# Nanobody design against a bacterial polymerase nucleotidyl transferase domain-containing protein

The target was a bacterial polymerase nucleotidyl transferase domain-containing protein.

Target sequence: MNKSEIIEILKTLKPQYQQEGMNIVGLFGSFARGEEKSDSDVDIVYEIEKGKTFSMFKYLKYLADLEKSLQHKVDLVRAETIKTDLKPYIYKDMIYV

Starting nanobody (numbered sequentially, as is the target): QVQLQESGGGLVQAGGSLRLSCAASGNTVNIFIMGWYRQAPGKERELVAGILRTGRFSYADSVKGRFTISRDNAKNTVYLQMNSLKPEDTAVYYCAVVFWDDDDNYDDIDYWGQGTQVTVSS

A model of the two together, with the target as the first chain:
């Protein structure tokens, strides 16, 4: 599975998740750079709509759904919590969904 | 119908360890997430840790590095290994499960255990 296939799946899921207040922002990391290996994680940035609740169980459910849909381990990163010194590395190569 | 039985609570001195267990019985085939909540006196119940059937997990920040969640799918049992316990960890600990559901609303816990008391003395 390559970045184009991942992006198409994420585009399909995005409206569904957005209704629940979970917004898929983009793909970063090795898949976004075309440098992935067979055991690479799919690295995804998401954000939560202001005023919406977001629990650890909700996080785990989205993680499981994405891993099932993408057939890879997923690293699901919340935009609001990205450390300032990591932002350039995450956003530099990010493919927005 | 699912029944949850917690065990392993008790009184321990600060710095000590306890291991909680929660065994699920009944209609367990659809259990998707198992986890632990805790409620200290006068506080709201808070999520401590959760684990998927696949073994993927998450922790509250307050327990990261001290607590380890694990799951035995064959026994439908979740464990919480609690190390380096602090008086702030004193609470009733509740086992919780969530079923797999196509419903978008995953905010509700499907079943709760009756709770097990953990008391950490200074």
């Amino acid at each position: 599975m390559n970045k184009s296939e991942i992006i198409e799946i994420l585009k399909t899921l995005k409206p569904q998740y957005q209704q629940e207040g979970m917004n898929i922002v983009g793909l970063f990391g090795s898949f976004a750079r075309g440098e992935e290996k067979s055991d690479s994680d799919v690295d995804i940035v998401y954000e939560i709509e202001k005023g919406k609740t977001f629990s650890m169980f909700k996080y785990l459910k989205y993680l499981a759904d994405l891993e099932k849909s993408l057939q890879h381990k997923v690293d699901l990163v919340r935009a609001e919590t990205i450390k300032t010194d990591l932002k350039p590395y995450i956003y530099k190569d990010m493919i927005y969904v | 119908q699912v029944q949850l039985q917690e065990s392993g609570g008790g009184l321990v001195q600060a710095g000590g360890s306890l291991r909680l267990s929660c065994a699920a019985s009944g209609n367990t085939v659809n259990i998707f997430i198992m986890g632990w909540y805790r409620q200290a006196p006068g506080k709201e119940r808070e999520l401590v840790a959760g684990i998927l059937r696949t073994g993927r997990f998450s922790y509250a920040d307050s327990v990261k590095g001290r607590f380890t969640i694990s799951r035995d799918n064959a026994k439908n049992t979740v464990y919480l290994q609690m190390n380096s316990l602090k008086p702030e960890d004193t609470a009733v600990y509740y086992c919780a499960v969530v079923f797999w559901d196509d419903d978008d609303n995953y905010d509700d816990i499907d079943y709760w255990g009756q709770g097990t008391q953990v008391t950490v003395s200074s």

Nothing was tested at the bench, and all structures and effects on binding are computed predictions.

## The CDR3 loop and the floor beneath target Phe57

The first step was Y106G, removing a CDR3 ring that lay against target Lys61. Binding-wise, the variant was predicted to be unchanged. Gly106 only grazed target Lys58, suggesting that the ring contributed little in this arrangement of the loop.

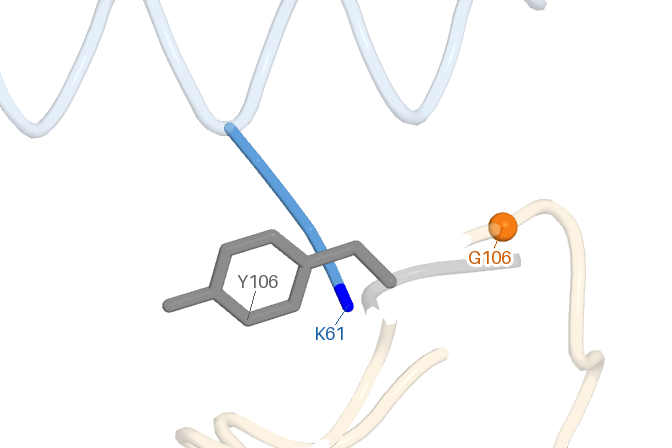
Y106G beside target Lys61, with the old side chain in gray, the new one in orange and target residues in blue. The close-ups each come from a single predicted structure, whose polar contacts are dashed; the description keeps to bonds found in a majority of the models.

The next step combined G35D, L52V, D104I and Y106E. Binder Gly35 had brushed target Phe57, Leu52 had rested on target Leu60 and Ala64, and Tyr106 on target Lys61, while Asp104 had no stable partner. The binder was predicted to fall far short of the parent sequence, and it could not be placed reliably on the target. A charge beside Phe57 and a shortened residue 52 were both plausible causes, though neither was isolated.

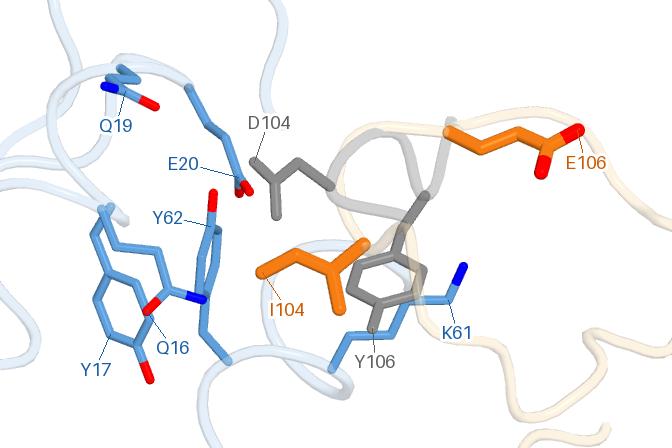
Y106E and D104I overlaid on the parent's pose, near target Tyr17, Glu20, Lys61 and Tyr62.

D104N neutralized that unpartnered CDR3 aspartate. Once it was made, the modelled interaction was preserved as in the parent sequence. Asn104 made only glancing contact with target Glu20 and Asp65, so the position seemed peripheral.

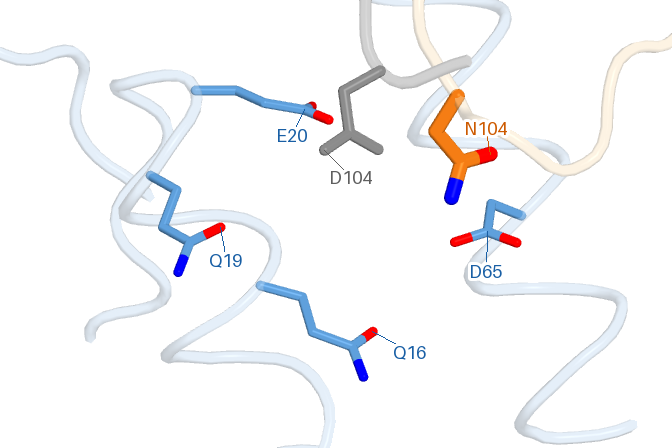
D104N with target Gln16, Gln19, Glu20 and Asp65.

V98A trimmed a valine at the base of CDR3 that sat against target Phe57. Predicted binding was impaired, and the position of the variant on the target became uncertain. Binder Val98 shared the Phe57 ring with Ile33, Tyr37, Leu47 and Ile109, and removing its methyl groups probably left a gap in that hydrophobic pocket.

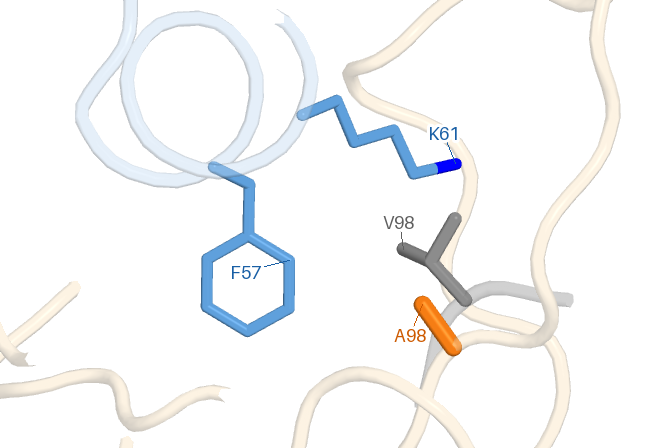
V98A with target Phe57 and Lys61.

## CDR2, CDR3 and the face of the target helix

Y59P replaced a CDR2 tyrosine that only skimmed target Met56. The binder was expected to perform like the parent sequence. Pro59 kept the same faint contact, which suggested that the aromatic ring was dispensable.

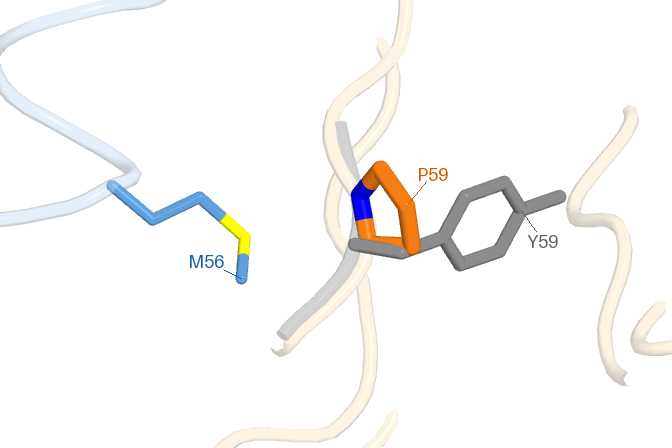
Y59P beside target Met56.

Y106K put a positive charge in place of the ring lying on target Lys61. With this mutation, the computed interaction stayed about the same. Lys106 formed a backbone hydrogen bond to Lys61, while binder Asn105 settled against target Glu20 and Asp107 against target Lys58. The loop appeared able to trade contacts without net gain, and the starting sequence remained the parent.

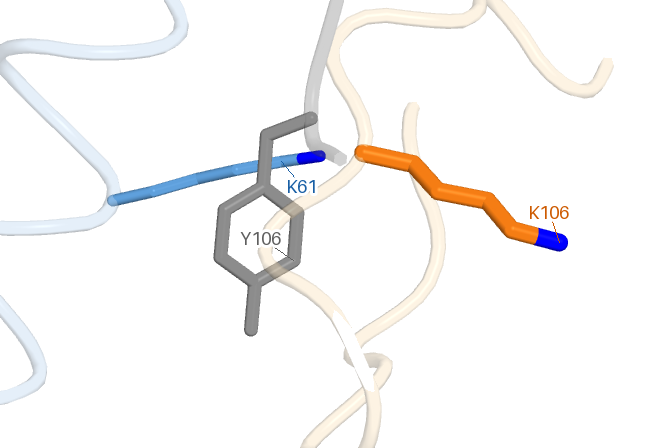
Y106K beside target Lys61.

L52P, F57K, S58A and D104R came together. Binder Leu52 had covered target Leu60 and Ala64, binder Phe57 had just reached Leu60, Ser58 had lain against target Met56 and Tyr59, and Asp104 had no lasting contact. Binding-wise, the variant was predicted to be impaired, and no trustworthy complex emerged. Proline may have distorted CDR2, or lysine may have suited its nonpolar surroundings poorly, but the effects could not be separated.

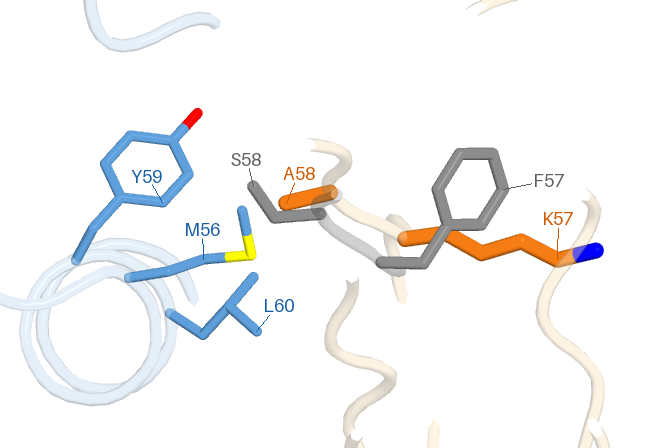
S58A and F57K with target Met56, Tyr59 and Leu60.

The following step made G50P, L52F, S58V and V98A. Binder Gly50 had lightly touched target Met56, Phe57 and Leu60. Leu52 had met target Leu60 and Ala64, Ser58 target Met56 and Tyr59, and Val98 target Phe57. In the prediction, the binder greatly underperformed the parent sequence, with no dependable placement. V98A had already been unfavorable alone, and the bulkier CDR2 residues may also have crowded the helix.

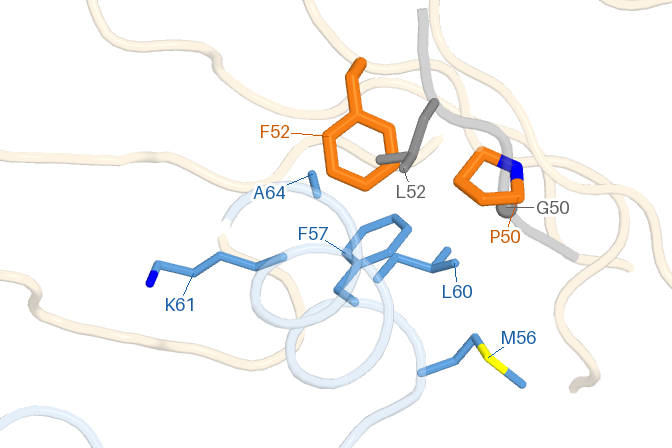
L52F and G50P with target Met56, Phe57, Leu60, Lys61 and Ala64.

R56I, S58W, D104Y and Y106D were then combined. Binder Arg56 had packed against target Leu63 and Glu67, formed a salt bridge with Glu67 and hydrogen-bonded to the backbone of Val74 in a target strand. Ser58 had contacted target Met56 and Tyr59, Tyr106 target Lys61, and Asp104 nothing consistently. Once these mutations were made, the predicted interaction was severely undermined and the binding geometry was left unresolved. Isoleucine cannot supply arginine's polar bonds, and tryptophan may have been too large at 58, although no single mutation could be blamed.

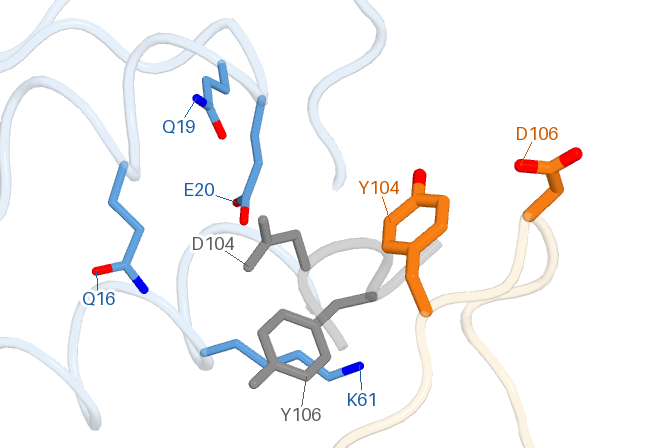
D104Y and Y106D overlaid on the parent's pose, near target Gln16, Gln19, Glu20 and Lys61.

## The pocket around target Phe57 and its neighboring loops

G35R added a long, charged side chain at a CDR1 glycine that brushed target Phe57. Binding was predicted to suffer, and the model found no convincing fit. Together with the earlier variant containing G35D, this suggested that the space under the ring had little tolerance for bulk or charge.

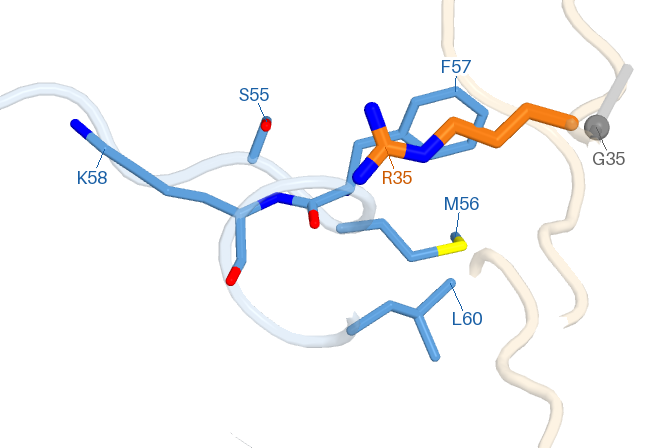
G35R overlaid on the parent's pose, with target Ser55, Met56, Phe57, Lys58 and Leu60.

The next step joined S58A with D102G, D103L and D104N. Binder Ser58 had lain against target Met56 and Tyr59, and none of the three CDR3 aspartates had held a steady contact. The binder was predicted to outperform the parent sequence, and all four mutations were carried forward.

Ala58 kept serine's partners and added target Leu60. Leu103 packed against target Tyr17, Lys61, Tyr62 and Asp65, while Gly102 grazed Lys61 and Asn104 grazed target Glu20 and Lys58. Elsewhere in CDR3, Tyr106 left Lys61, Trp100 moved against it and Asp101 formed a salt bridge with it. Asn105 gained a backbone hydrogen bond to target Glu20. A nonpolar residue at 58 and a less acidic loop near Glu20 and Asp65 may both have helped. The credit could not be divided, since only D104N had been tried alone, to no apparent effect.

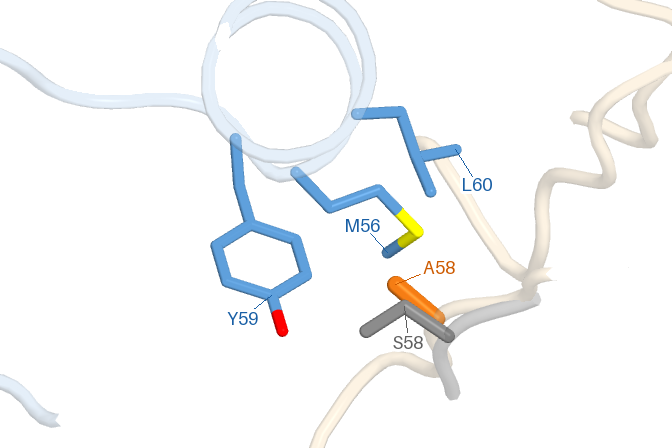
S58A with target Met56, Tyr59 and Leu60.

F32M, G50Y, L52I and F57M followed. Binder Phe32 had rested on target Lys61 and Ala64, and Leu52 on target Leu60 and Ala64. Gly50 had skimmed target Met56, Phe57 and Leu60, and binder Phe57 had skimmed Leu60. With these mutations, the modelled interaction was greatly weakened, and the variant had no well-defined position. Tyrosine in a space previously filled by glycine was a likely source of clashes, though the other mutations may have contributed.

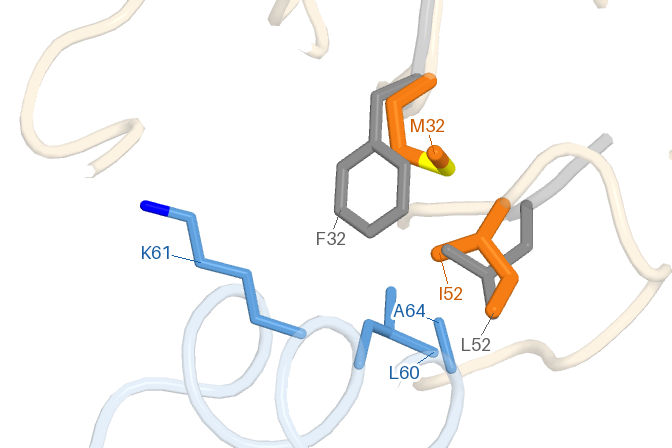
F32M and L52I overlaid on the parent's pose, with target Leu60, Lys61 and Ala64.

I109A shortened a CDR3 residue that bordered target Phe57. Binding-wise, the variant was predicted to be improved, and it became the parent sequence. Ala109 still touched the ring, and binder Tyr106 now packed against it too. Tyr106 also gained a backbone hydrogen bond to target Ser55 and a backbone-to-backbone one with target Lys58. In exchange, Trp100 and Asp101 gave up their packing and salt bridge with target Lys61, and Leu103 left target Tyr17. The smaller side chain seemed to make room for Tyr106 to close over the pocket.

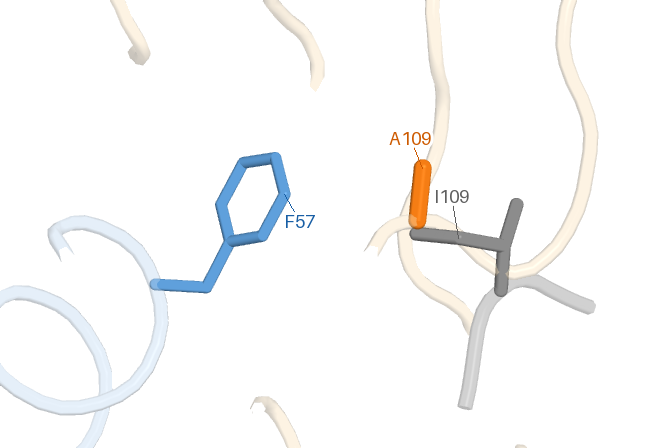
I109A beside target Phe57.

## CDR1 and CDR2 near target Ala64

F32L exchanged the CDR1 ring lying on target Lys61 and Ala64 for an aliphatic side chain. The binder was expected to match the parent sequence, and the mutation was not kept. Leu32 held on to Lys61 but lost Ala64, so that particular contact appeared to matter little.

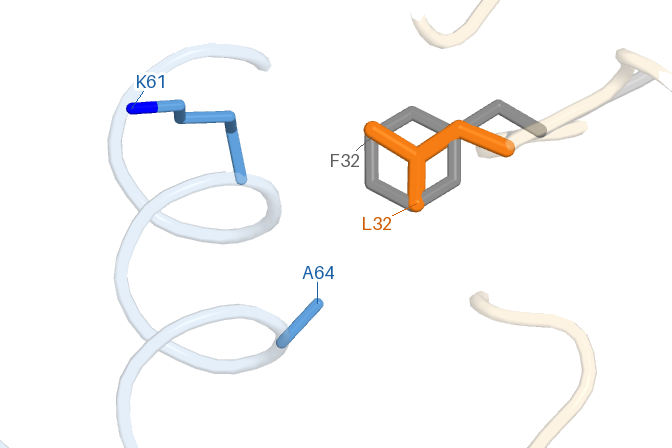
F32L with target Lys61 and Ala64.

R53P changed a CDR2 arginine that had no persistent contact with the target. Once it was made, the predicted interaction was strengthened, and Pro53 was carried forward. The proline had no steady partner either, so the contacts did not explain the gain. It may have stiffened the loop that presents binder Leu52 and Arg56.

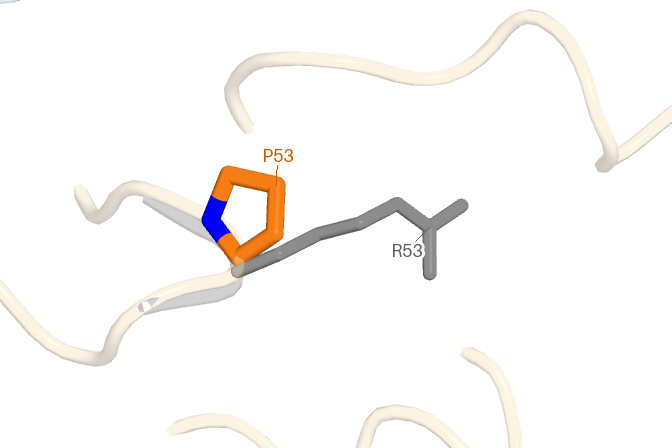
R53P, with no target residue close enough to be drawn.

L52W enlarged the binder residue resting on target Leu60 and Ala64. Predicted binding was badly impaired, and the complex could not be modelled with confidence. The indole was probably too large to lie against the helix here. Every variant that replaced Leu52 had fared poorly, consistent with a close fit to leucine's shape, although only tryptophan was tried alone.

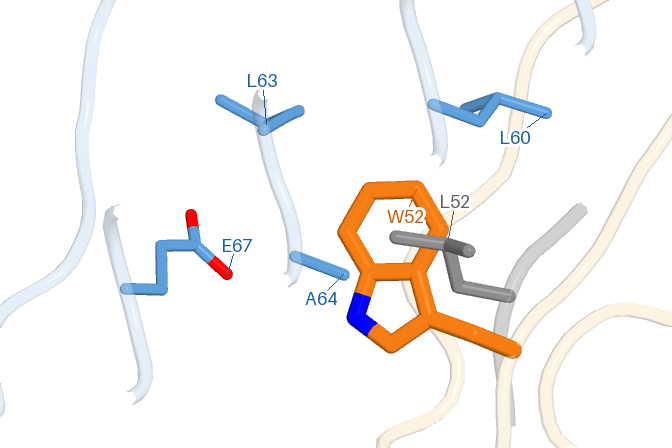
L52W with target Leu60, Leu63, Ala64 and Glu67.

## CDR3 along target Ser55 to Lys61

Y106L replaced the binder tyrosine that by now packed against target Phe57, Lys58 and Lys61 and made backbone hydrogen bonds with Ser55 and Lys58. The binder was predicted to underperform the parent sequence. Leu106 kept the same packing partners and the Ser55 bond, but lost the backbone pairing with Lys58. Glycine and lysine had been tolerated here before the loop rearranged, so the tyrosine apparently became important only once it lay against Phe57.

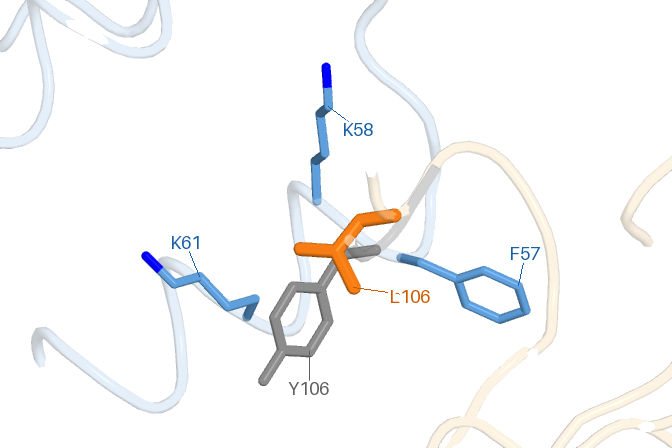
Y106L with target Phe57, Lys58 and Lys61.

F32L, L103T, N105S and A109V were made together. Binder Phe32 had contacted target Lys61 and Ala64, and Ala109 target Phe57. Asn105 had only brushed target Lys58, and Leu103 no longer had a stable partner. After these mutations, the computed interaction was undermined.

Leu32 retained only Lys61. Thr103 hydrogen-bonded to target Glu20 and made a backbone hydrogen bond with Lys61, and Ser105 lay against Glu20. Val109, however, made only faint contact with Phe57, and Tyr106 lost that ring along with its bonds to Ser55 and Lys58. F32L had been neutral alone, which pointed to CDR3. A branched residue at 109 may have displaced Tyr106 again, but this was not isolated.

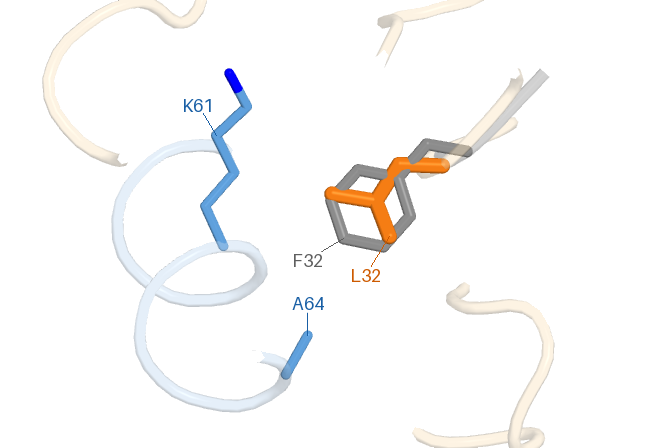
F32L with target Lys61 and Ala64.

## The whole interface

The best design carried R53P, S58A, D102G, D103L, D104N and I109A. It was predicted to bind far better than the starting nanobody, with a confidently modelled interface.

Final sequence: QVQLQESGGGLVQAGGSLRLSCAASGNTVNIFIMGWYRQAPGKERELVAGILPTGRFAYADSVKGRFTISRDNAKNTVYLQMNSLKPEDTAVYYCAVVFWDGLNNYDDADYWGQGTQVTVSS

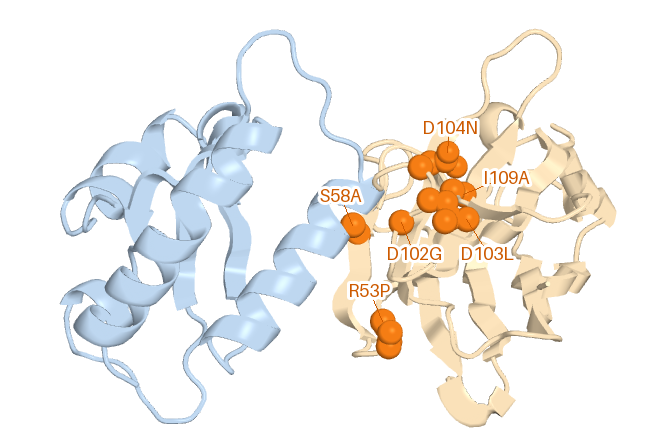
The final complex, with the target in pale blue, the binder in pale orange and the side chains that differ from the start as orange spheres.

The predictions favored a binder that enclosed target Phe57 in a snug hydrophobic pocket, built from Ile33, Tyr37, Leu47, Val98, Tyr106 and Ala109. Size mattered in both directions: position 98 did better with valine than alanine, whereas 109 did better with alanine than isoleucine. With Ala109 present, they favored tyrosine over leucine at 106, where it covered the ring and paired with the backbone of target Lys58.

Along the rest of the helix, the preferred design kept glycines at binder positions 35 and 50, a small residue at 58 against target Met56, Tyr59 and Leu60, and leucine at 52 against Leu60 and Ala64. Either phenylalanine or leucine served at 32, and proline was favored at 53. Salt bridges flanked the nonpolar center, from binder Arg56 to target Glu67 and from binder Asp107 to target Lys58, though neither was tested by a single mutation.

The predictions argued against bulk or charge beneath target Phe57, a large ring at binder position 52, and gaining polar contacts near target Glu20 at the cost of Tyr106's hold on the pocket.